The target is SarZ, a helix-turn-helix transcriptional regulator from Eubacteriales, and the binder is a 116-residue nanobody.

Target sequence: MNTDALKLENQLCFPLYACAKEVVRKYKPFLDEIGITYTQYITMMVLWEHRSINVKTLGEYLYLDSGTLTPLLKKLEGMGLIKRRRLETDERNVIVDLTEQGEKLKLDAVGIPEKIGACISLEEEEAKTLYRILYKILKQ

Starting nanobody: QVQLQESGGGLVQPGGSLRLSCAASGDIDDFISLGWYRQSPGKQRELVATIAEHGRTSHVYSVKGRFTISRENAKNAWYLQMNSLKPEDTGVYYCHALSFLFRPSWGQGTQVTVSS

Predicted complex (target, then binder):
Amino acid sequence: MNTDALKLENQLCFPLYACAKEVVRKYKPFLDEIGITYTQYITMMVLWEHRSINVKTLGEYLYLDSGTLTPLLKKLEGMGLIKRRRLETDERNVIVDLTEQGEKLKLDAVGIPEKIGACISLEEEEAKTLYRILYKILKQ
Amino acid sequence: QVQLQESGGGLVQPGGSLRLSCAASGDIDDFISLGWYRQSPGKQRELVATIAEHGRTSHVYSVKGRFTISRENAKNAWYLQMNSLKPEDTGVYYCHALSFLFRPSWGQGTQVTVSS
Repeated sequence: MNTDALKLENQLCFPLYACAKEVVRKYKPFLDEIGITYTQYITMMVLWEHRSINVKTLGEYLYLDSGTLTPLLKKLEGMGLIKRRRLETDERNVIVDLTEQGEKLKLDAVGIPEKIGACISLEEEEAKTLYRILYKILKQ
Repeated sequence: QVQLQESGGGLVQPGGSLRLSCAASGDIDDFISLGWYRQSPGKQRELVATIAEHGRTSHVYSVKGRFTISRENAKNAWYLQMNSLKPEDTGVYYCHALSFLFRPSWGQGTQVTVSS
């Protein structure tokens, strides 16, 4: 029985997990200034693009299940950034709409991607390779 | 430094169509995002459409359903098909590419005028 595979330093998946947490931590000072969390931020990015989207499709874009998404959307709605409505033709189909307040928040967020880029020091070829690997894993 | 060159602008009547092209001097696979921006008279430059390296496209709400971004890697080029043009679409259109380190490259701009 080979137990070397059970050593933490021999894991490929652990540094991926640890890096994901570290990236979210780097966002925190910038997101605190605009009053939202990382998961709220990525949700708003989808809505800034789509303006209106059903919850199922939103979950697919964010790689989030309904158990995570429902309380997230409830919080965003309580902050006045989105509104939820049911379709008259299918009450199980919930639509998320961007509010005027939610759209204005985009102006406060516009600089964040550049600030994060400055915090993550990768050579361009490393960034290109990492992007392609991550989306390969995510599309499986 | 990658150079970007737009073509296909011009004068068109309302309801007409134009196809803008952007040619890059380098490999467009080296960019995380390719796009089009426009600047109307007296306004700031605004995003029109993007296509991500992983394939997802995005269009600003005012052009959704009328404009389509596409890319052709073999020609190091991307395009904006503009249908059902309106006078408010008038402006200078810039192609734009964003590196994987989020550094922008811009074209020189091409004039689109929608007028009777």

Numbering is sequential along each chain, not by an antibody scheme. The site is mostly helical. One stretch of the target, from Glu123 to Lys139, mixes charged residues with Tyr131 and Tyr135 and meets all three binding loops (CDRs). A second patch, around Glu49 and Tyr61, meets CDR2. All structures and binding effects here are computed rather than measured, and may be mistaken. Each candidate is compared with the working design, the best so far.

As long as it carries L101R, the binder is predicted to track the working design closely. In CDR3, Leu101 lies against the target's Glu123 and Glu124. Arginine keeps the Glu124 contact and hydrogen-bonds to that residue and to the target's Leu122 backbone, while binder Ser99 also bonds to Glu124. New hydrogen bonds need not pay, perhaps because they replace bonds to water.

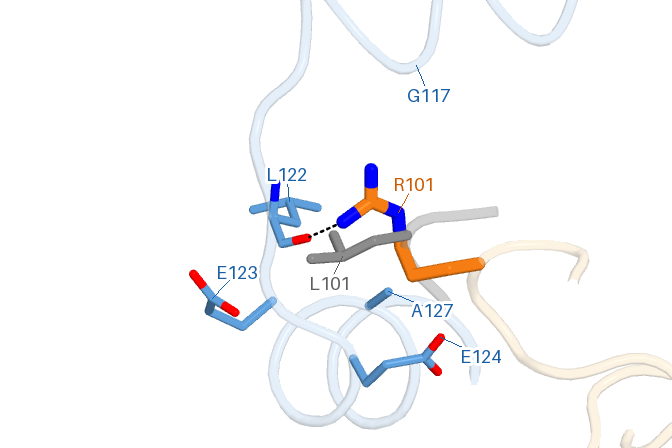
L101R near target Leu122, Glu123 and Glu124, with the old side chain gray, the new one orange and target residues blue. The close-ups each come from a single predicted structure, whose polar contacts are dashed; the text counts only contacts that most of the models share.

With R56L, predicted binding weakens. In CDR2, Arg56 rests on the target's Tyr61, and the leucine version cannot be placed reliably. A long, positive side chain may suit an aromatic ring with acidic neighbours better than a short hydrocarbon does.

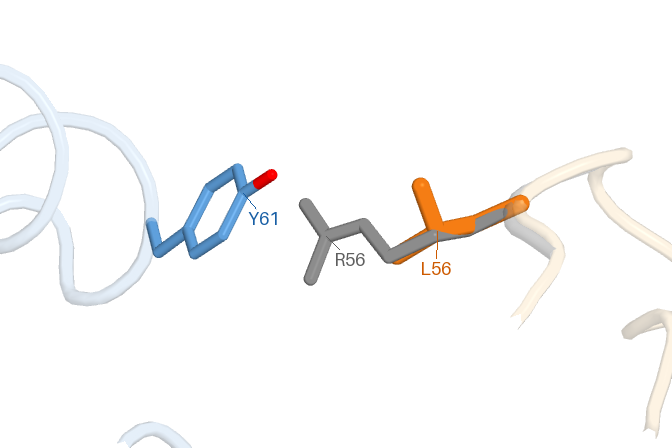
R56L overlaid on the earlier pose, beside target Tyr61.

For predicted binding, F100W with L101K is neutral. In CDR3, Phe100 sits against the target's Ala127, Lys128 and Tyr131. Tryptophan keeps the latter two, and Lys101 forms a salt bridge with target Glu124. Binder Arg56 gains hydrogen bonds to the target's Glu60 backbone and Tyr63, while binder Ser58 loses its bond to target Glu49. Gains and losses may cancel.

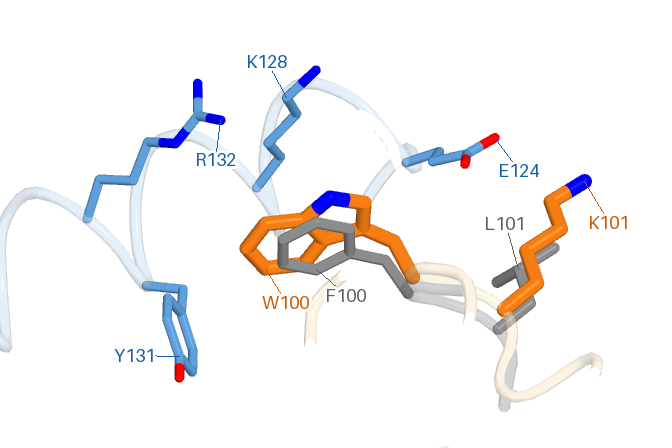
F100W and L101K near target Glu124, Lys128 and Tyr131, with the old binder overlaid on the new pose.

A candidate with D29E and F100D is expected to fall far behind the working design. In CDR1, Asp29 hydrogen-bonds to the target's Arg132 through a backbone group. The new arrangement is uncertain, but Asp100 would remove a ring and put negative charge near target Glu124, a plausible cause.

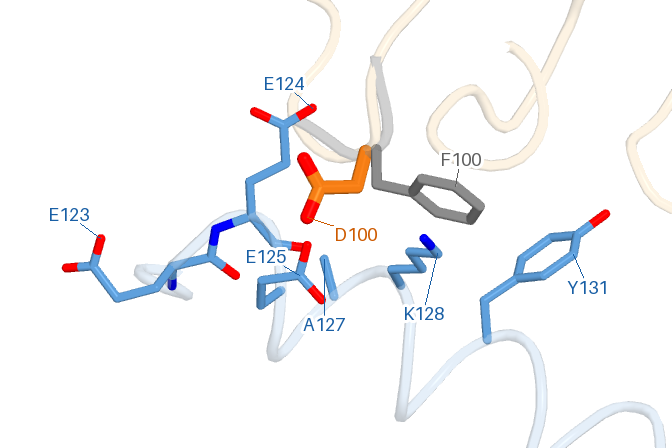
F100D overlaid on the earlier pose, near target Glu124, Lys128 and Tyr131.

The prediction for D29A with F100E is much weaker binding, with no dependable structure. Again an acid replaces the binder's Phe100, which makes it a suspect, although position 29 changes both times too.

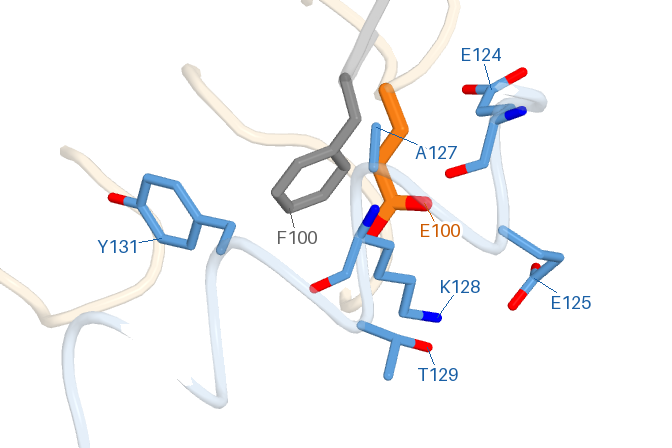
F100E overlaid on the earlier pose, near target Glu124, Lys128 and Tyr131.

H54S with L101F is computed to be highly detrimental. In CDR2, His54 nestles against the target's Tyr131 and Tyr135 and makes backbone hydrogen bonds with Tyr131 and Lys139. Serine lacks its ring, and Phe101 may fit poorly among the target's glutamates. Without a trustworthy model, the blame cannot be divided.

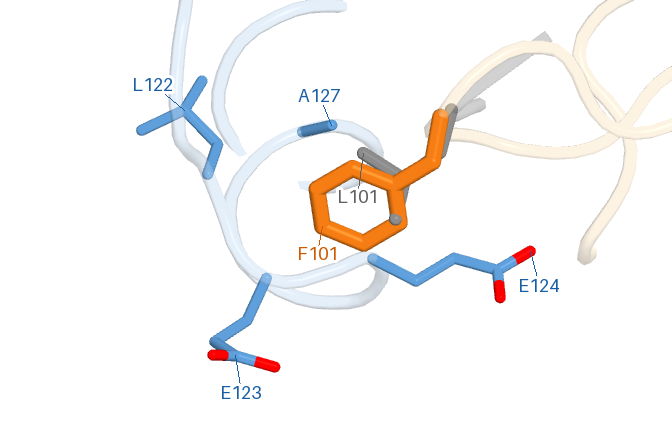
L101F overlaid on the earlier pose, near target Glu123 and Glu124.

Given R56Q and F100R, the binder should underperform the working design, by prediction. Its placement is unclear, but it gives up both the arginine on target Tyr61 and the ring beside target Tyr131. Either could matter.

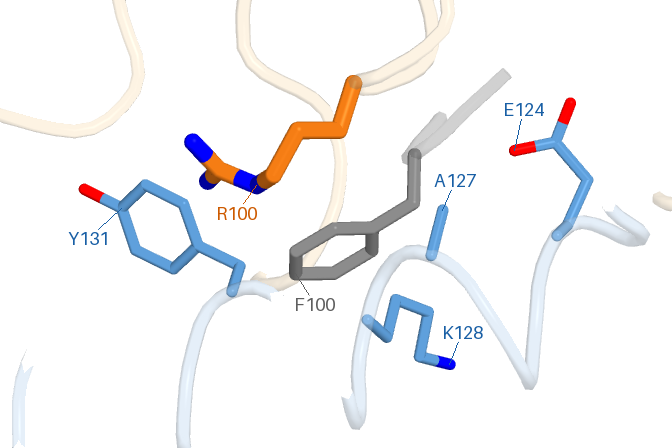
F100R near target Glu124, Ala127, Lys128 and Tyr131.

For E53L with R56F, modelled binding is weaker. In CDR2, Glu53 touches the target's Tyr131 and forms a salt bridge with its Arg132. Leucine cannot make that bridge, and Phe56 lacks arginine's charge, though no reliable structure shows which loss counts.

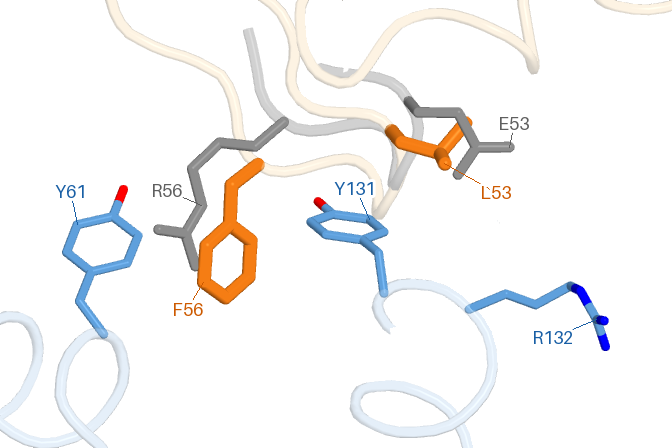
E53L and R56F with target Tyr61, Tyr131 and Arg132.

S58A with S99I is predicted to do serious harm. Ser58 in CDR2 hydrogen-bonds to the target's Glu49, while Ser99 in CDR3 only grazes its Glu124. Alanine removes the hydroxyl and isoleucine might crowd the loop, but the model is too uncertain to say.

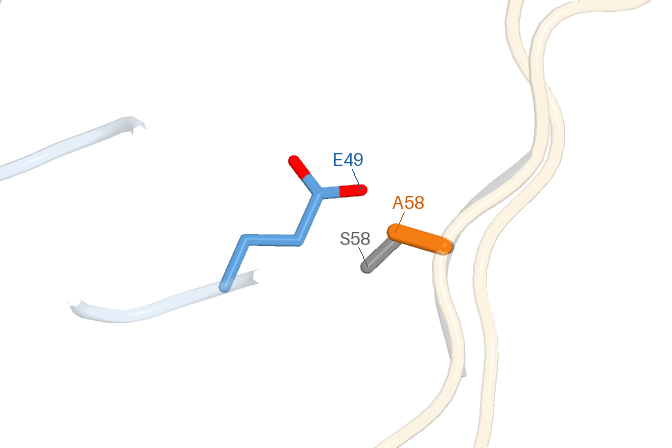
S58A overlaid on the earlier pose, beside target Glu49.

With D29A and R56E, the binder is expected to trail the working design, and its position is unresolved. Charge reversal beside target Tyr61 and Glu60 may contribute. Every candidate that replaces binder Arg56 has fared worse, though only R56L tests that position alone.

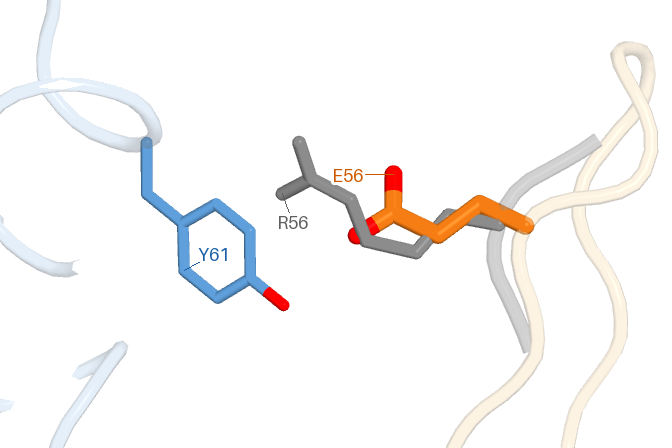
R56E overlaid on the earlier pose, beside target Tyr61.

E53L by itself leaves predicted binding about unchanged. Leucine stays against the target's Tyr131 while the salt bridge to Arg132 disappears. That bridge seems dispensable, which points to R56F as the likelier problem in the earlier pair.

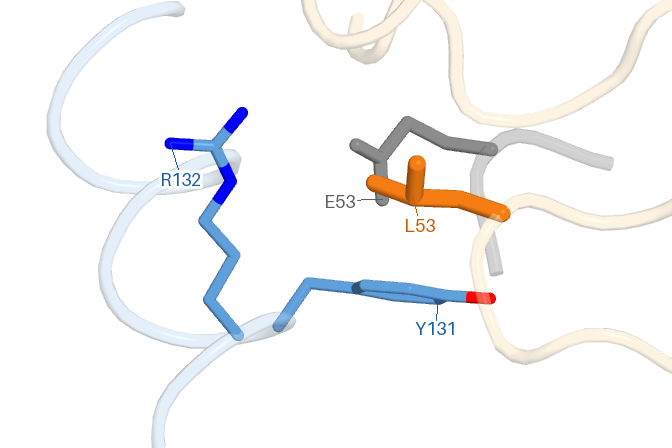
E53L beside target Tyr131 and Arg132.

F100K is detrimental to modelled binding. No convincing complex emerges, but this replacement isolates the binder's Phe100. Acids and bases here all accompany losses, whereas tryptophan is tolerated, suggesting that target Ala127, Lys128 and Tyr131 favor a broad ring.

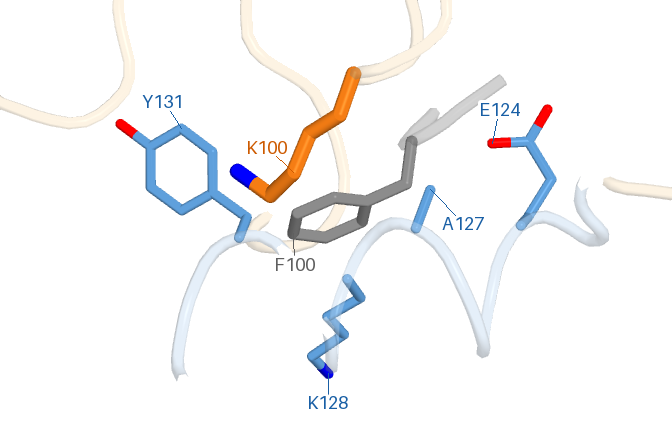
F100K near target Glu124, Ala127, Lys128 and Tyr131.

Carrying A52R and E53H, the binder is predicted to outbind the working design by a wide margin. In CDR2, Ala52 only brushes the target's Tyr131, whereas Arg52 reaches Glu49 and forms a salt bridge. His53 keeps the Tyr131 contact without the Arg132 bridge. Elsewhere, binder Asp29 pairs with target Lys128, binder Arg56 bonds to target Tyr63, and binder Ser58 trades Glu49 for Tyr61. Reaching the acidic Glu49 is an appealing explanation, though the replacements arrive together. Both enter the working design.

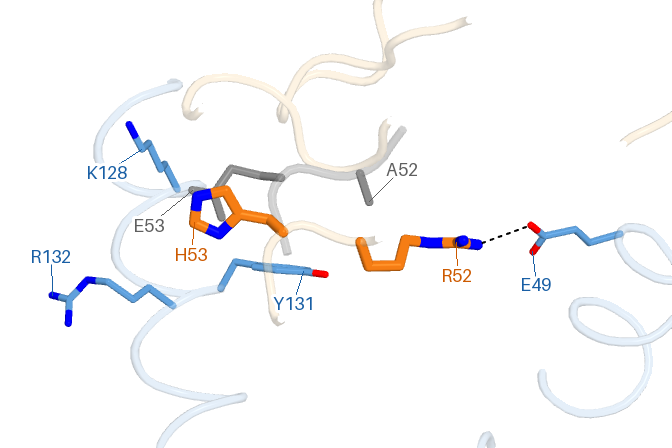
A52R and E53H with target Glu49, Lys128, Tyr131 and Arg132.

For D29K with S58Y, computed binding is much weaker, and the geometry is doubtful. Lys29 would turn the salt bridge with target Lys128 into a repulsion. Tyrosine may also be too large where binder Ser58 hydrogen-bonds to target Tyr61.

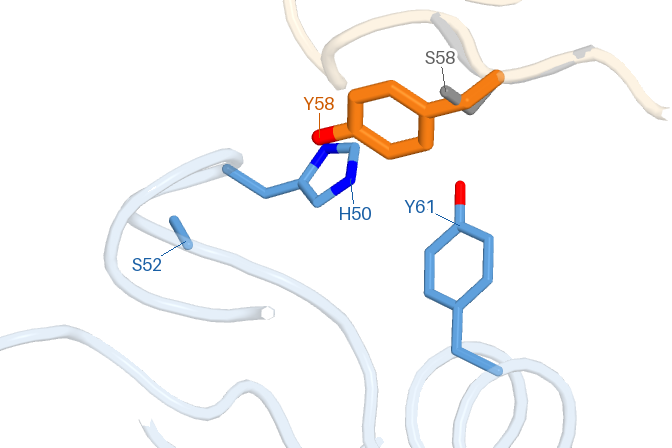
S58Y overlaid on the earlier pose, near target His50 and Tyr61.

S58A with L98V is predicted to be beneficial, and both are carried forward. Ala58 loses the hydrogen bond to target Tyr61 and only skims that ring and His50. In CDR3, neither Leu98 nor Val98 touches the target consistently. The contacts do not explain the gain. The earlier loss involving S58A may reflect S99I or the different background.

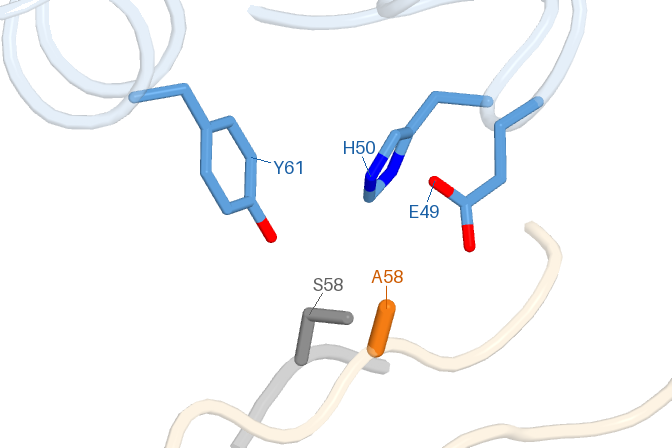
S58A near target Glu49, His50 and Tyr61.

With T50Y, the binder is expected to outbind the working design, and the replacement is kept. In CDR2, Thr50 hardly reaches the target's Glu49. Tyrosine lies against Glu49 and His50 and hydrogen-bonds to the histidine. Its ring probably fills spare space while offering a hydroxyl to a polar surface.

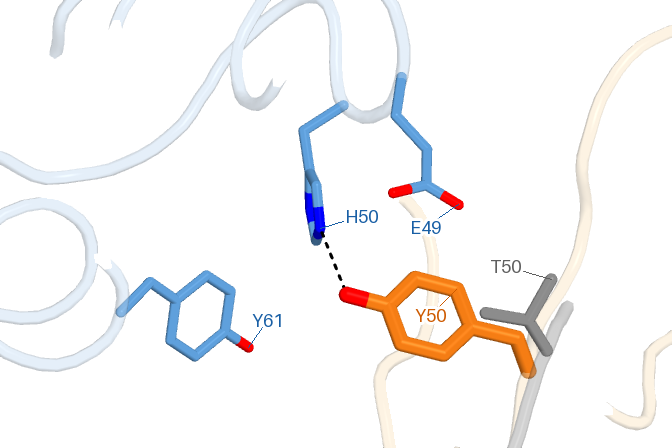
T50Y near target Glu49, His50 and Tyr61.

R52N sharply weakens predicted binding and is not kept. Short, neutral Asn52 loses the salt bridge to target Glu49 and finds no lasting partner. The binder shifts: its Tyr50 leaves target His50 to bond with Glu49, and its framework Leu47 loses contact with Glu49. New hydrogen bonds from binder His54 and Ser99 do not compensate. Arg52 therefore appears to anchor this side of the interface.

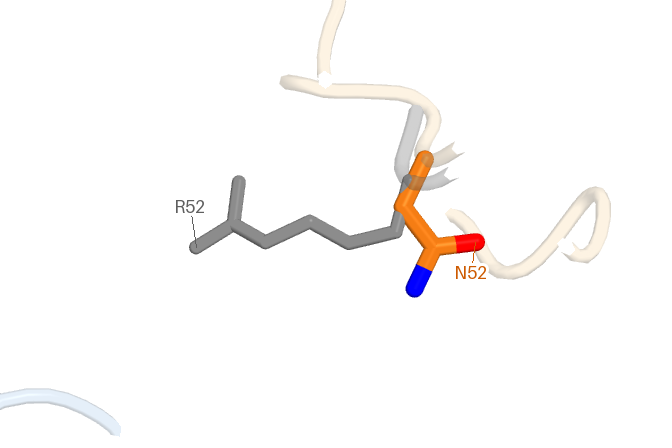
R52N, with the old binder overlaid on the new pose and no target residue near enough to draw.

The best design overall combines T50Y, A52R, E53H, S58A and L98V. It is predicted to bind far better than the start, with a confidently modelled interface.

Final nanobody: QVQLQESGGGLVQPGGSLRLSCAASGDIDDFISLGWYRQSPGKQRELVAYIRHHGRTAHVYSVKGRFTISRENAKNAWYLQMNSLKPEDTGVYYCHAVSFLFRPSWGQGTQVTVSS

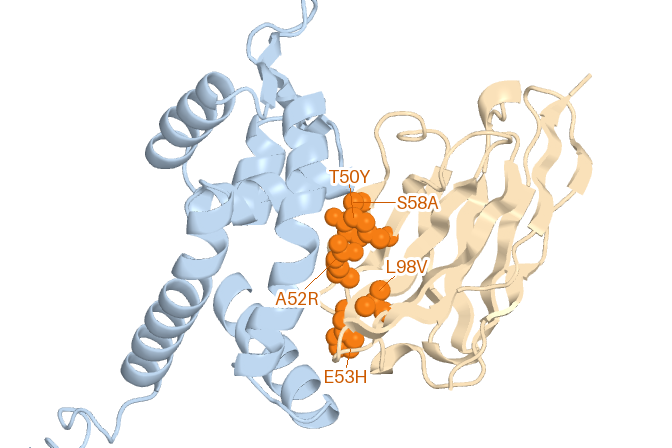
The whole final complex, with the target pale blue, the binder pale orange and changed side chains as orange spheres.

The predictions favor a binder that holds both patches. At the first, they favor a long, positive Arg52 reaching target Glu49, Tyr50 against target Glu49 and His50, and Arg56 on target Tyr61. At the other, they favor an aromatic residue at binder position 100 against target Lys128 and Tyr131. The binder's Ile32, His53 and His54 also gather around Tyr131, and its Asp29 and Asp30 pair with Lys128, though none is shown to be essential alone. Binder position 101 tolerates leucine, arginine or lysine, position 53 needs no acid, and a small residue serves at 58. The predictions argue against charge at 100, replacing Arg56 or shortening Arg52 and, less certainly because of accompanying replacements, against lysine at 29, serine at 54 and bulk at 58 or 99.